The target was the carrier domain of PydA, a hybrid polyketide synthase and nonribosomal peptide synthetase from Acremonium sp. The site comprised several helical segments and their adjoining loops, and the binder was an antibody Fv. All structures and binding changes described here were computed from modelled complexes, and none was measured.

Target sequence: TQLTEAESELAQIWKDVLPQQLQEVHLIDGASDFFQVGGNSMLLIELRRLVASRLQVDIPLLRLFESSTLGAMAAVIQDLS

Starting Fv: VH: QVQLQESGPGLVKPSETLSLTCTVSGFSLTNYNMHWVRQAPGKGLEWLGVIDSDGDAYYNTPFTSRLTISVDTSKNQFSLKLSSVTAADTAVYYCARIRYDELYHWGQGTLVTVSS VL: EIVLTQSPDFQSVTPKEKVTITCRASQSVGNSLHWYQQKPDQSPKLLIKHAKYLESGIPSRFSGSGSGTDFTLTINSLEAEDAATYYCQQNFRLSLTFGQGTKLEIK

Computed backbone of the complex, before any changes:
């Protein structure tokens, strides 16, 4: 599946955050849900931090909970950038 | 070696502010989320909140109006302030750190008693 | 808030017996459920992470299972040093929550 440029950048952050032991998905696509591929609230806090430092977007944590698929999360990040 | 050590007064008067410090070693506070958990005598564990590596804190809902968690990286310390305490706030207070996403490293705990 | 309900609250057990402790979540927590052991006057110690993964250094008599809302901690052949209180804990959502605890005593 072809990712947009924004989705590709976010997917790399997801891979850096998600525990290696929970290797449930070899491929992450726009429909992948952070909480279904091994994410949780502690990892989402770290994700928010990396989005702020690498993509320069400060997203409220609640927005990330509400838009937890790769595609939806990437869209929120772009709207706020 | 990762080490966590709680410190602060063991006795606090009702209506005053409970203030605790966790001093850390073996890691940088800028790299880890840090937690406070408490346990009333004879009771279970209660999560109070977390401060992330950027200094943003997230609190358990009943404590949002009374609790402040903060970090001082120059002193390798993070702290808890709980205002307007009552006898219900008597507990052993633990600081804790995740290893990946689970609470693995715990301090030994410090008892704080709220009493006149 | 996700409520974790453990069963039983208390159990007096004979050494070498199998012990089963359950934890039920009020809504799904996926596999983000962890088990802790706490002995008197000690801080909690991580036993099982992510429902079923035994933490390094924990004896193999401990095991965990389940996902979603129903989880089990099993001690296959209880030893005297296993007398402690056991807690489940979820970090799927904020606020983090613990079960109310299960106290095991040796007969």
């Amino acid at each position: 599946t072809q990712l947009t440029e924004a989705e590709s950048e976010l997917a790399q952050i997801w891979k850096d955050v998600l525990p290696q032991q929970l290797q449930e998905v070899h491929l992450i696509d726009g429909a992948s849900d952070f909480f279904q591929v091994g994410g949780n609230s502690m990892l989402l806090i770290e994700l928010r931090r990396l989005v702020a430092s690498r993509l320069q977007v400060d997203i409220p944590l609640l927005r990330l909970f509400e838009s937890s698929t790769l595609g939806a999360m990437a869209a929120v990040i772009q709207d706020l950038s | 070696q990762v080490q966590l050590q709680e410190s602060g007064p063991g006795l606090v008067k009702p209506s005053e502010t409970l203030s605790l410090t966790c001093t850390v070693s073996g890691f940088s506070l800028t790299n880890y989320n840090m937690h406070w958990v408490r346990q009333a005598p004879g009771k279970g564990l209660e999560w109070l909140g977390v401060i992330d590596s950027d200094g943003d804190a997230y609190y358990n809902t009943p404590f949002t109006s009374r609790l402040t968690i903060s970090v001082d990286t120059s002193k390798n310390q993070f702290s808890l302030k709980l205002s307007s305490v009552t006898a219900a706030d008597t507990a052993v207070y633990y600081c804790a750190r995740i290893r990946y996403d689970e609470l693995y490293h715990w301090g030994q705990g410090t008892l704080v008693t709220v009493s006149s | 808030e996700i409520v974790l309900t453990q069963s039983p609250d208390f159990q007096s057990v004979t050494p070498k017996e199998k012990v089963t402790i359950t934890c039920r979540a009020s809504q799904s927590v996926g596999n983000s459920l962890h088990w802790y052991q706490q002995k008197p006057d000690q801080s909690p110690k991580l036993l099982i992470k992510h429902a079923k993964y035994l933490e390094s250094g924990i004896p193999s008599r401990f095991s965990g299972s389940g996902s979603g809302t129903d989880f089990t901690l099993t001690i296959n052949s209880l030893e005297a040093e296993d007398a402690a209180t056991y807690y489940c804990q979820q970090n799927f959502r904020l606020s983090l929550t613990f079960g109310q605890g299960t106290k095991l005593e040796i007969k």

Residues are numbered sequentially along each chain, with H: and L: marking the heavy and light chains; target residues have no prefix. In the starting model, CDR-L3 hydrogen-bonded to Ser41 and lay against Phe35, Met42 and Phe65. CDR-H2 met Ile45, Arg48, Arg49 and Leu61, while CDR-H3 reached Asn40 and Leu43. Each mutant was made from, and compared with, the best design so far, termed the baseline.

## Mutant 1

With tyrosine in place of H:Asn33, aspartate in place of H:Ser53 and leucine in place of L:His50, predicted affinity decreased sharply. H:Ser53 had hydrogen-bonded to Arg49, while the other two only grazed the target. No reliable pose emerged to show whether the aspartate could pair with that arginine.

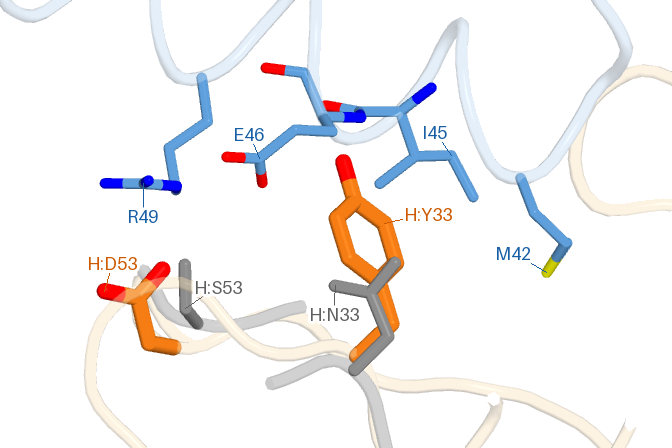
Tyrosine at H:33 and aspartate at H:53 overlaid on the baseline pose near Met42, Ile45 and Arg49, with old side chains gray, new ones orange and target residues blue. Each close-up shows one of several predicted models, with close polar atoms joined by dashes; the text counts only contacts that most of the models share.

## Mutant 2

Methionine in place of H:Tyr58, tryptophan in place of L:His50 and isoleucine in place of L:Arg93 ranked far lower. The complex could not be modelled confidently. Two established contact points had been altered together: H:Tyr58 had engaged Ile45, Leu61 and Arg48, and L:Arg93 had rested on Phe35 and Phe65.

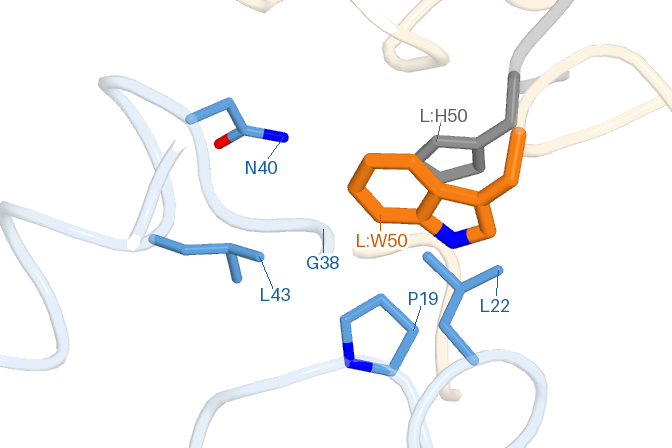
Tryptophan in place of L:His50, near Leu22 and Asn40.

## Mutant 3

Tyrosine in place of H:Asn33, threonine in place of H:Ser53 and glutamate in place of H:Asp101 greatly decreased predicted affinity. H:Asp101 had hydrogen-bonded to Asn40 and touched Leu43. All three side chains grew, so crowding was plausible, but the pose was too uncertain to tell.

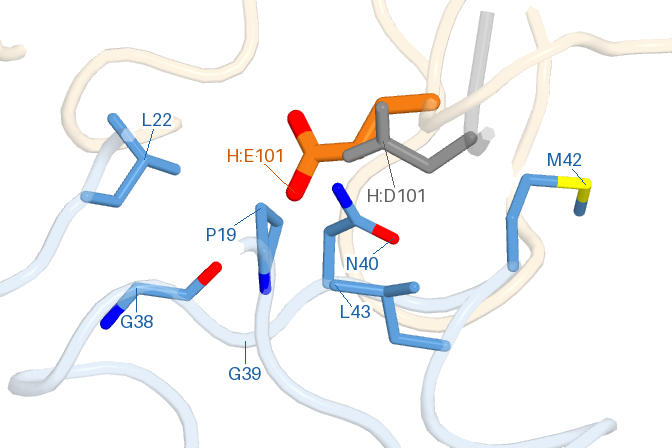
Glutamate in place of H:Asp101, overlaid on the baseline pose near Asn40 and Leu43.

## Mutant 4

Given aspartate in place of H:Asn33, asparagine in place of H:Asp101 and leucine in place of L:Phe92, the modelled interface deteriorated markedly. New salt bridges joined H:Asp33 to Arg49 and H:Asp54 to Arg48, although H:Asp54 also approached the like-charged Asp58. Asn40 lost its hydrogen bonds to H:101 and L:Ser32, L:92 left Phe35 for Asn40, and H:Tyr58 released Ile45 and Arg48. These costs apparently outweighed the added charge pairing.

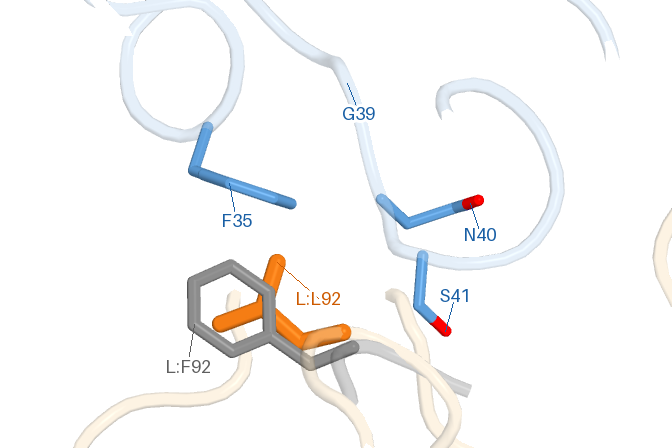
Leucine in place of L:Phe92, near Phe35, Asn40 and Ser41.

## Mutant 5

Glutamate in place of H:Tyr58 and tyrosine in place of L:Leu94 ranked much lower and gave no dependable pose. A carboxylate would probably substitute poorly for a ring against nonpolar Ile45 and Leu61, and tyrosine may have overfilled the leucine's space beside Ser41.

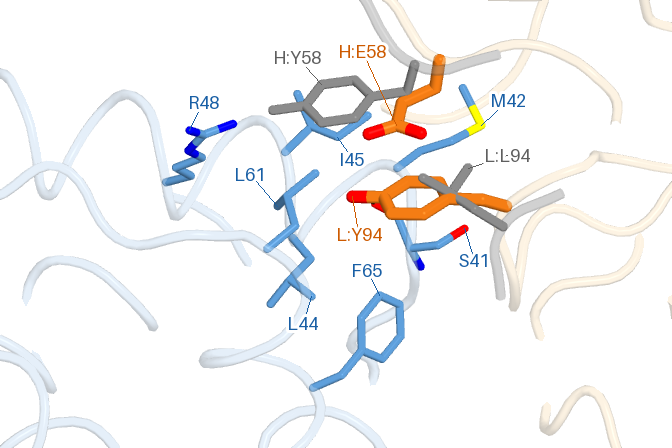
Glutamate at H:58 and tyrosine at L:94, near Ser41, Ile45, Arg48 and Leu61.

## Mutant 6

With asparagine in place of L:Gly30 and isoleucine in place of L:Phe92, predicted affinity increased, and this mutant became the baseline. The asparagine hydrogen-bonded to the Phe35 backbone, where glycine had made no lasting contact. The branched isoleucine preserved the Phe35 packing and the backbone bond to Ser41 while also meeting Asn40. Elsewhere, L:Tyr53 reached Leu22 and L:Ser32 lost its bond to Asn40. Either mutation, or both, could have supplied the gain.

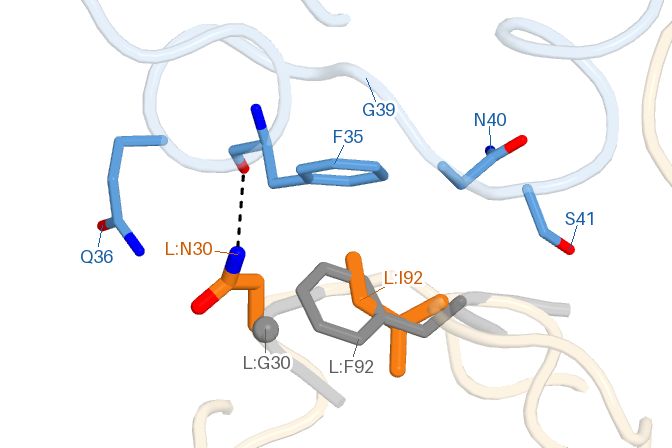
Asparagine at L:30 and isoleucine at L:92, near Phe35, Asn40 and Ser41.

## Mutant 7

Asparagine in place of H:Asp56, with threonine in place of both H:Glu102 and L:Tyr53, ranked higher and gave the next baseline. The contacts did not explain this. The salt bridge from H:56 to Arg48 disappeared, L:53 and L:His50 withdrew from Leu22, and neither residue at H:102 consistently touched the target.

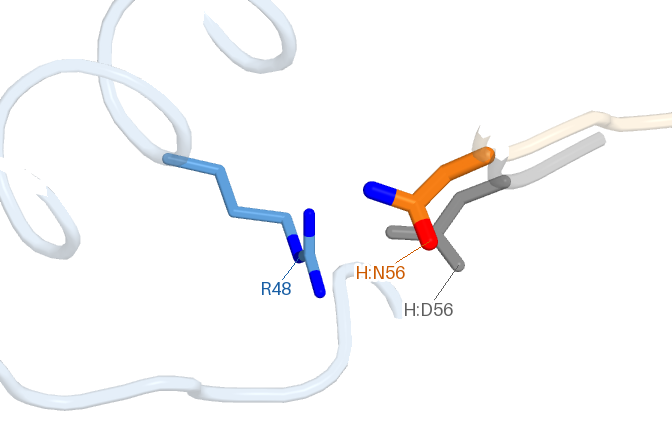
Asparagine in place of H:Asp56, beside Arg48.

## Mutant 8

Leucine in place of L:Asn91, tyrosine in place of L:Ile92 and isoleucine in place of L:Arg93 decreased predicted affinity steeply. This stretch had held Ser41 through backbone hydrogen bonds while touching Phe35, Asn40, Met42 and Phe65. Replacing it may have distorted the loop, though the mutant could not be placed reliably.

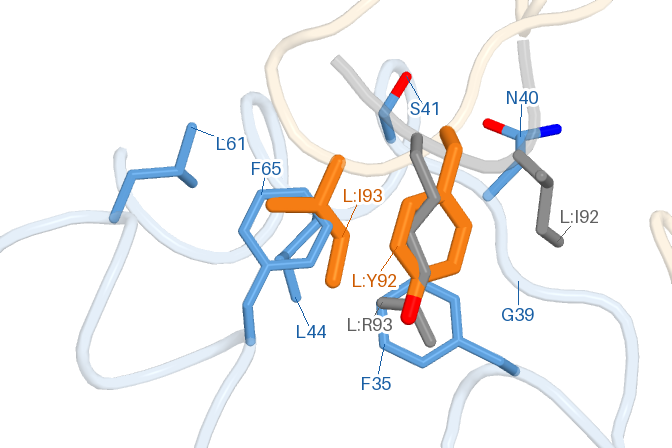
Tyrosine at L:92 and isoleucine at L:93, overlaid on the baseline pose near Phe35, Ser41 and Phe65.

## Mutant 9

Arginine in place of L:Asn91, tryptophan in place of L:Ile92 and leucine in place of L:Arg93 ranked far lower. Again the binding mode was unresolved. Both this mutant and the preceding one enlarged L:91 and L:92, suggesting limited room around Ser41, but both also removed the arginine lying on Phe35 and Phe65.

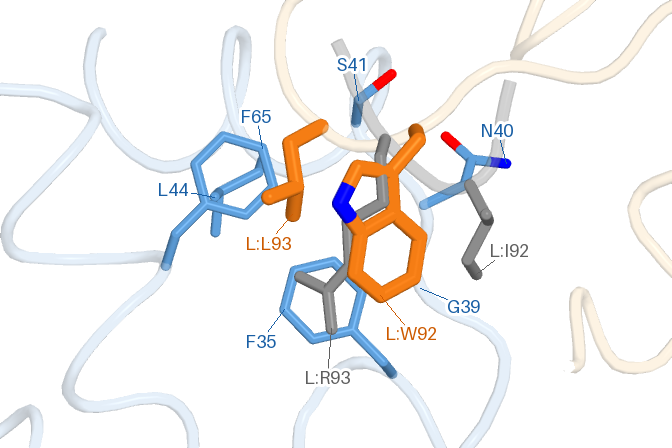
Tryptophan at L:92 and leucine at L:93, overlaid on the baseline pose near Phe35, Ser41 and Phe65.

## Mutant 10

With aspartate in place of both H:Asn56 and L:Asn91, and isoleucine in place of H:Leu103, the modelled interface deteriorated. The H:56 salt bridge to Arg48 returned, H:103 remained out of steady contact, and L:Arg93 slipped from Phe35. L:Asp91 kept the asparagine's contacts, but burying its charge beside Met42 may have been costly.

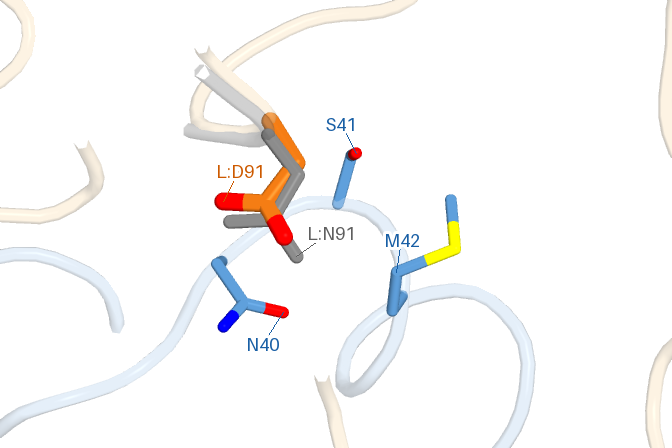
Aspartate in place of L:Asn91, near Asn40, Ser41 and Met42.

## Mutant 11

Aspartate in place of H:Asn31, serine in place of L:Lys52 and glycine in place of L:Arg93 decreased predicted affinity. The first two positions had no persistent contacts before or after. Glycine exchanged the packing against Phe35 and Phe65 for a backbone hydrogen bond to Ser41, while L:Ile92 lost its own bond to that serine and L:Leu94 shifted to Leu61.

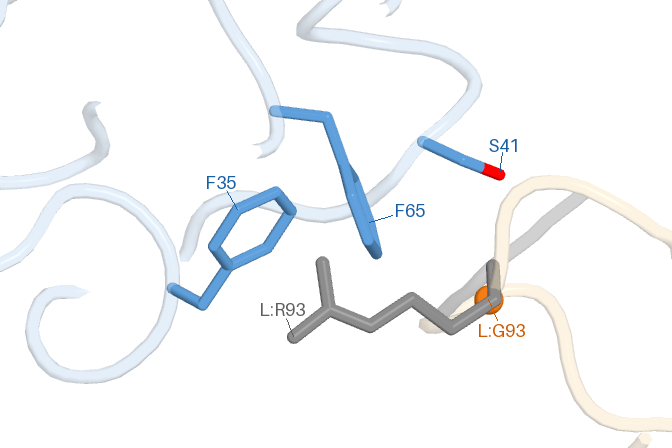
Glycine in place of L:Arg93, near Phe35, Ser41 and Phe65.

## Mutant 12

Phenylalanine in place of H:Tyr100 and arginine in place of L:Ser32 ranked much lower, with no trustworthy pose. In the baseline, H:Tyr100 lay against Leu43 and hydrogen-bonded to the Val17 backbone. Losing its hydroxyl could have mattered, as could introducing a long, charged side chain beside Gly39 and Asn40.

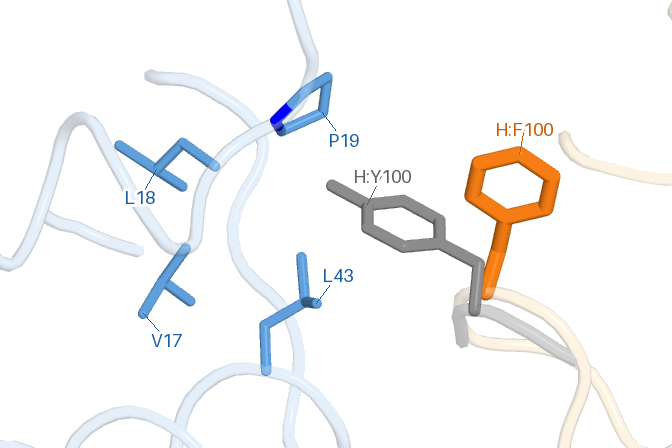
Phenylalanine in place of H:Tyr100, overlaid on the baseline pose near Val17 and Leu43.

## Mutant 13

Aspartate in place of H:Asn31 and glutamine in place of H:Ile98 left predicted affinity essentially unchanged. Glutamine settled against Met42, which isoleucine had only brushed, and H:Asp52 gained contact with Ile45, while H:31 remained unengaged. The extra packing brought no evident net benefit, and the baseline was retained.

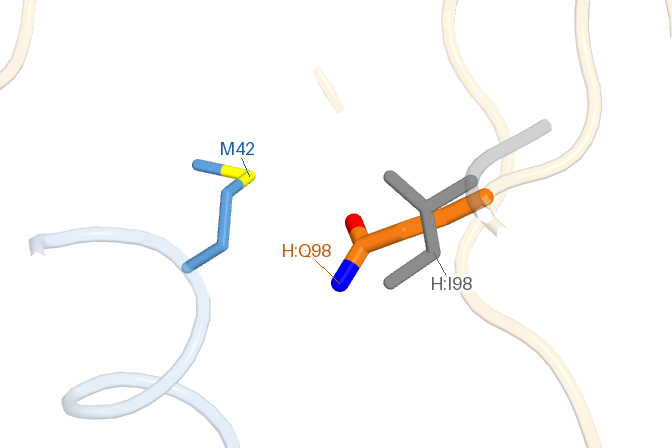
Glutamine in place of H:Ile98, beside Met42.

## Mutant 14

With valine in place of H:Asn33 and leucine in place of H:Tyr100, the modelled interface deteriorated. H:33 remained peripheral, whereas leucine lost both the Val17 hydrogen bond and the Leu43 packing. Together with mutant 12, this suggested a need for tyrosine, although neither mutant changed H:100 alone.

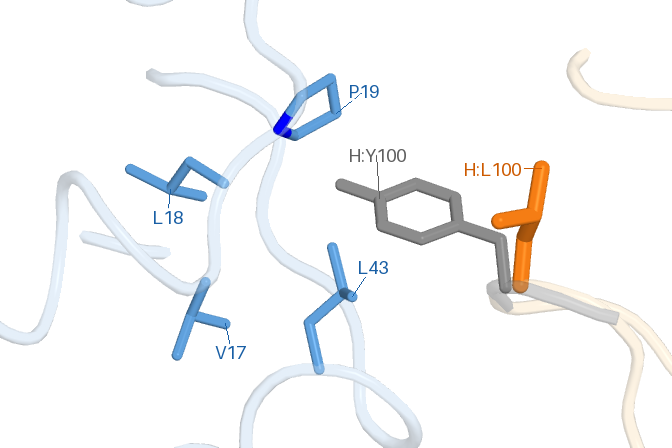
Leucine in place of H:Tyr100, near Val17 and Leu43.

## Mutant 15

Tryptophan in place of H:Ser53 and aspartate in place of L:Ser32 ranked lower. Both made closer contacts than the serines, tryptophan against Arg49 and Ala52, and aspartate through packing and a hydrogen bond with Asn40. However, H:Tyr58 left Leu61, L:Arg93 left Phe65, and H:Asp54 neared Asp58. The local gains may have displaced the wider interface.

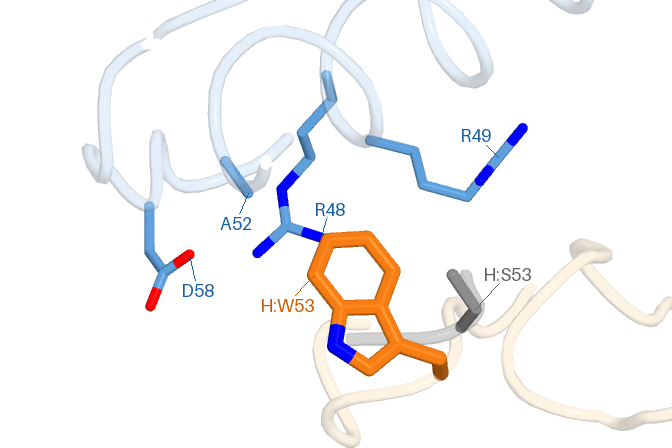
Tryptophan in place of H:Ser53, near Arg49, Ala52 and Asp58, with the baseline overlaid on the new pose.

## Mutant 16

Glutamine in place of H:Ile98 and glycine in place of L:Arg93 ranked about level with the baseline and were not kept. Glutamine again met Met42, and glycine again gave up Phe35 and Phe65 as the bonds to Ser41 rearranged. New CDR-H2 contacts with Ile45 and Arg49 may have compensated. Alternatively, glycine cost little, and the decline in mutant 11 involved its other mutations.

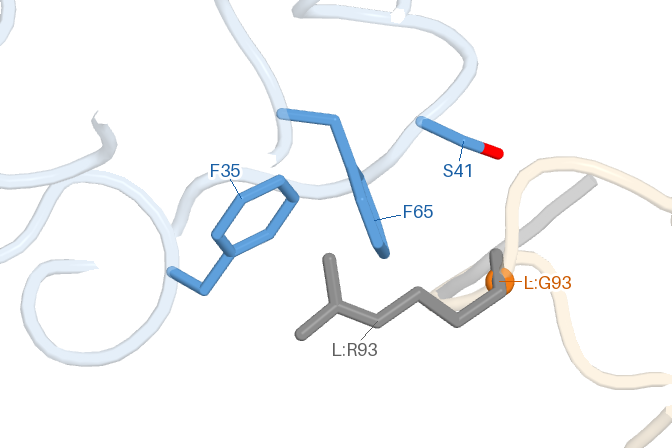
Glycine in place of L:Arg93, shown with Phe35, Ser41 and Phe65.

## The final design and its interface

The best design was mutant 7, which ranked far higher than the start and had a confidently predicted interface. It carried asparagine at L:30 and H:56, isoleucine at L:92, and threonine at H:102 and L:53.

Final Fv: VH: QVQLQESGPGLVKPSETLSLTCTVSGFSLTNYNMHWVRQAPGKGLEWLGVIDSDGNAYYNTPFTSRLTISVDTSKNQFSLKLSSVTAADTAVYYCARIRYDTLYHWGQGTLVTVSS VL: EIVLTQSPDFQSVTPKEKVTITCRASQSVNNSLHWYQQKPDQSPKLLIKHAKTLESGIPSRFSGSGSGTDFTLTINSLEAEDAATYYCQQNIRLSLTFGQGTKLEIK

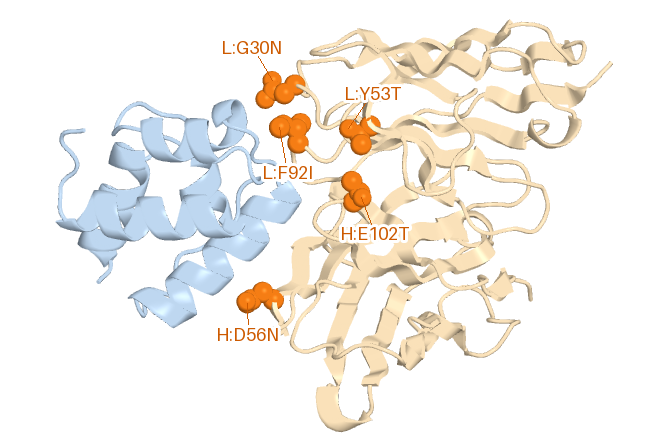
The final complex, with the target pale blue, the binder pale orange and side chains differing from the start as orange spheres.

Because mutations were always combined, preferences at single positions remained inferences. The predictions favored a CDR-L3 whose backbone bonded to Ser41, with neutral asparagine at L:91, isoleucine at L:92 against Phe35 and Asn40, and leucine at L:94. Nearby, L:Asn30 supplied a polar partner for the Phe35 backbone, and L:Leu96 joined H:His35 against Met42. L:Arg93 covered Phe35 and Phe65, although glycine was tolerated in one combination.

In the heavy chain, the predictions favored tyrosine at H:58 over Ile45 and Leu61, tyrosine at H:100 spanning Val17 and Leu43, and aspartate at H:101 for Asn40. With H:Asp52 pairing with Arg48, a second acid at H:56 appeared unnecessary. They disfavored combinations that added bulk or charge at L:91 or L:32, replaced either of those tyrosines, or gained peripheral contacts at the expense of established packing while bringing H:Asp54 toward the target's Asp58.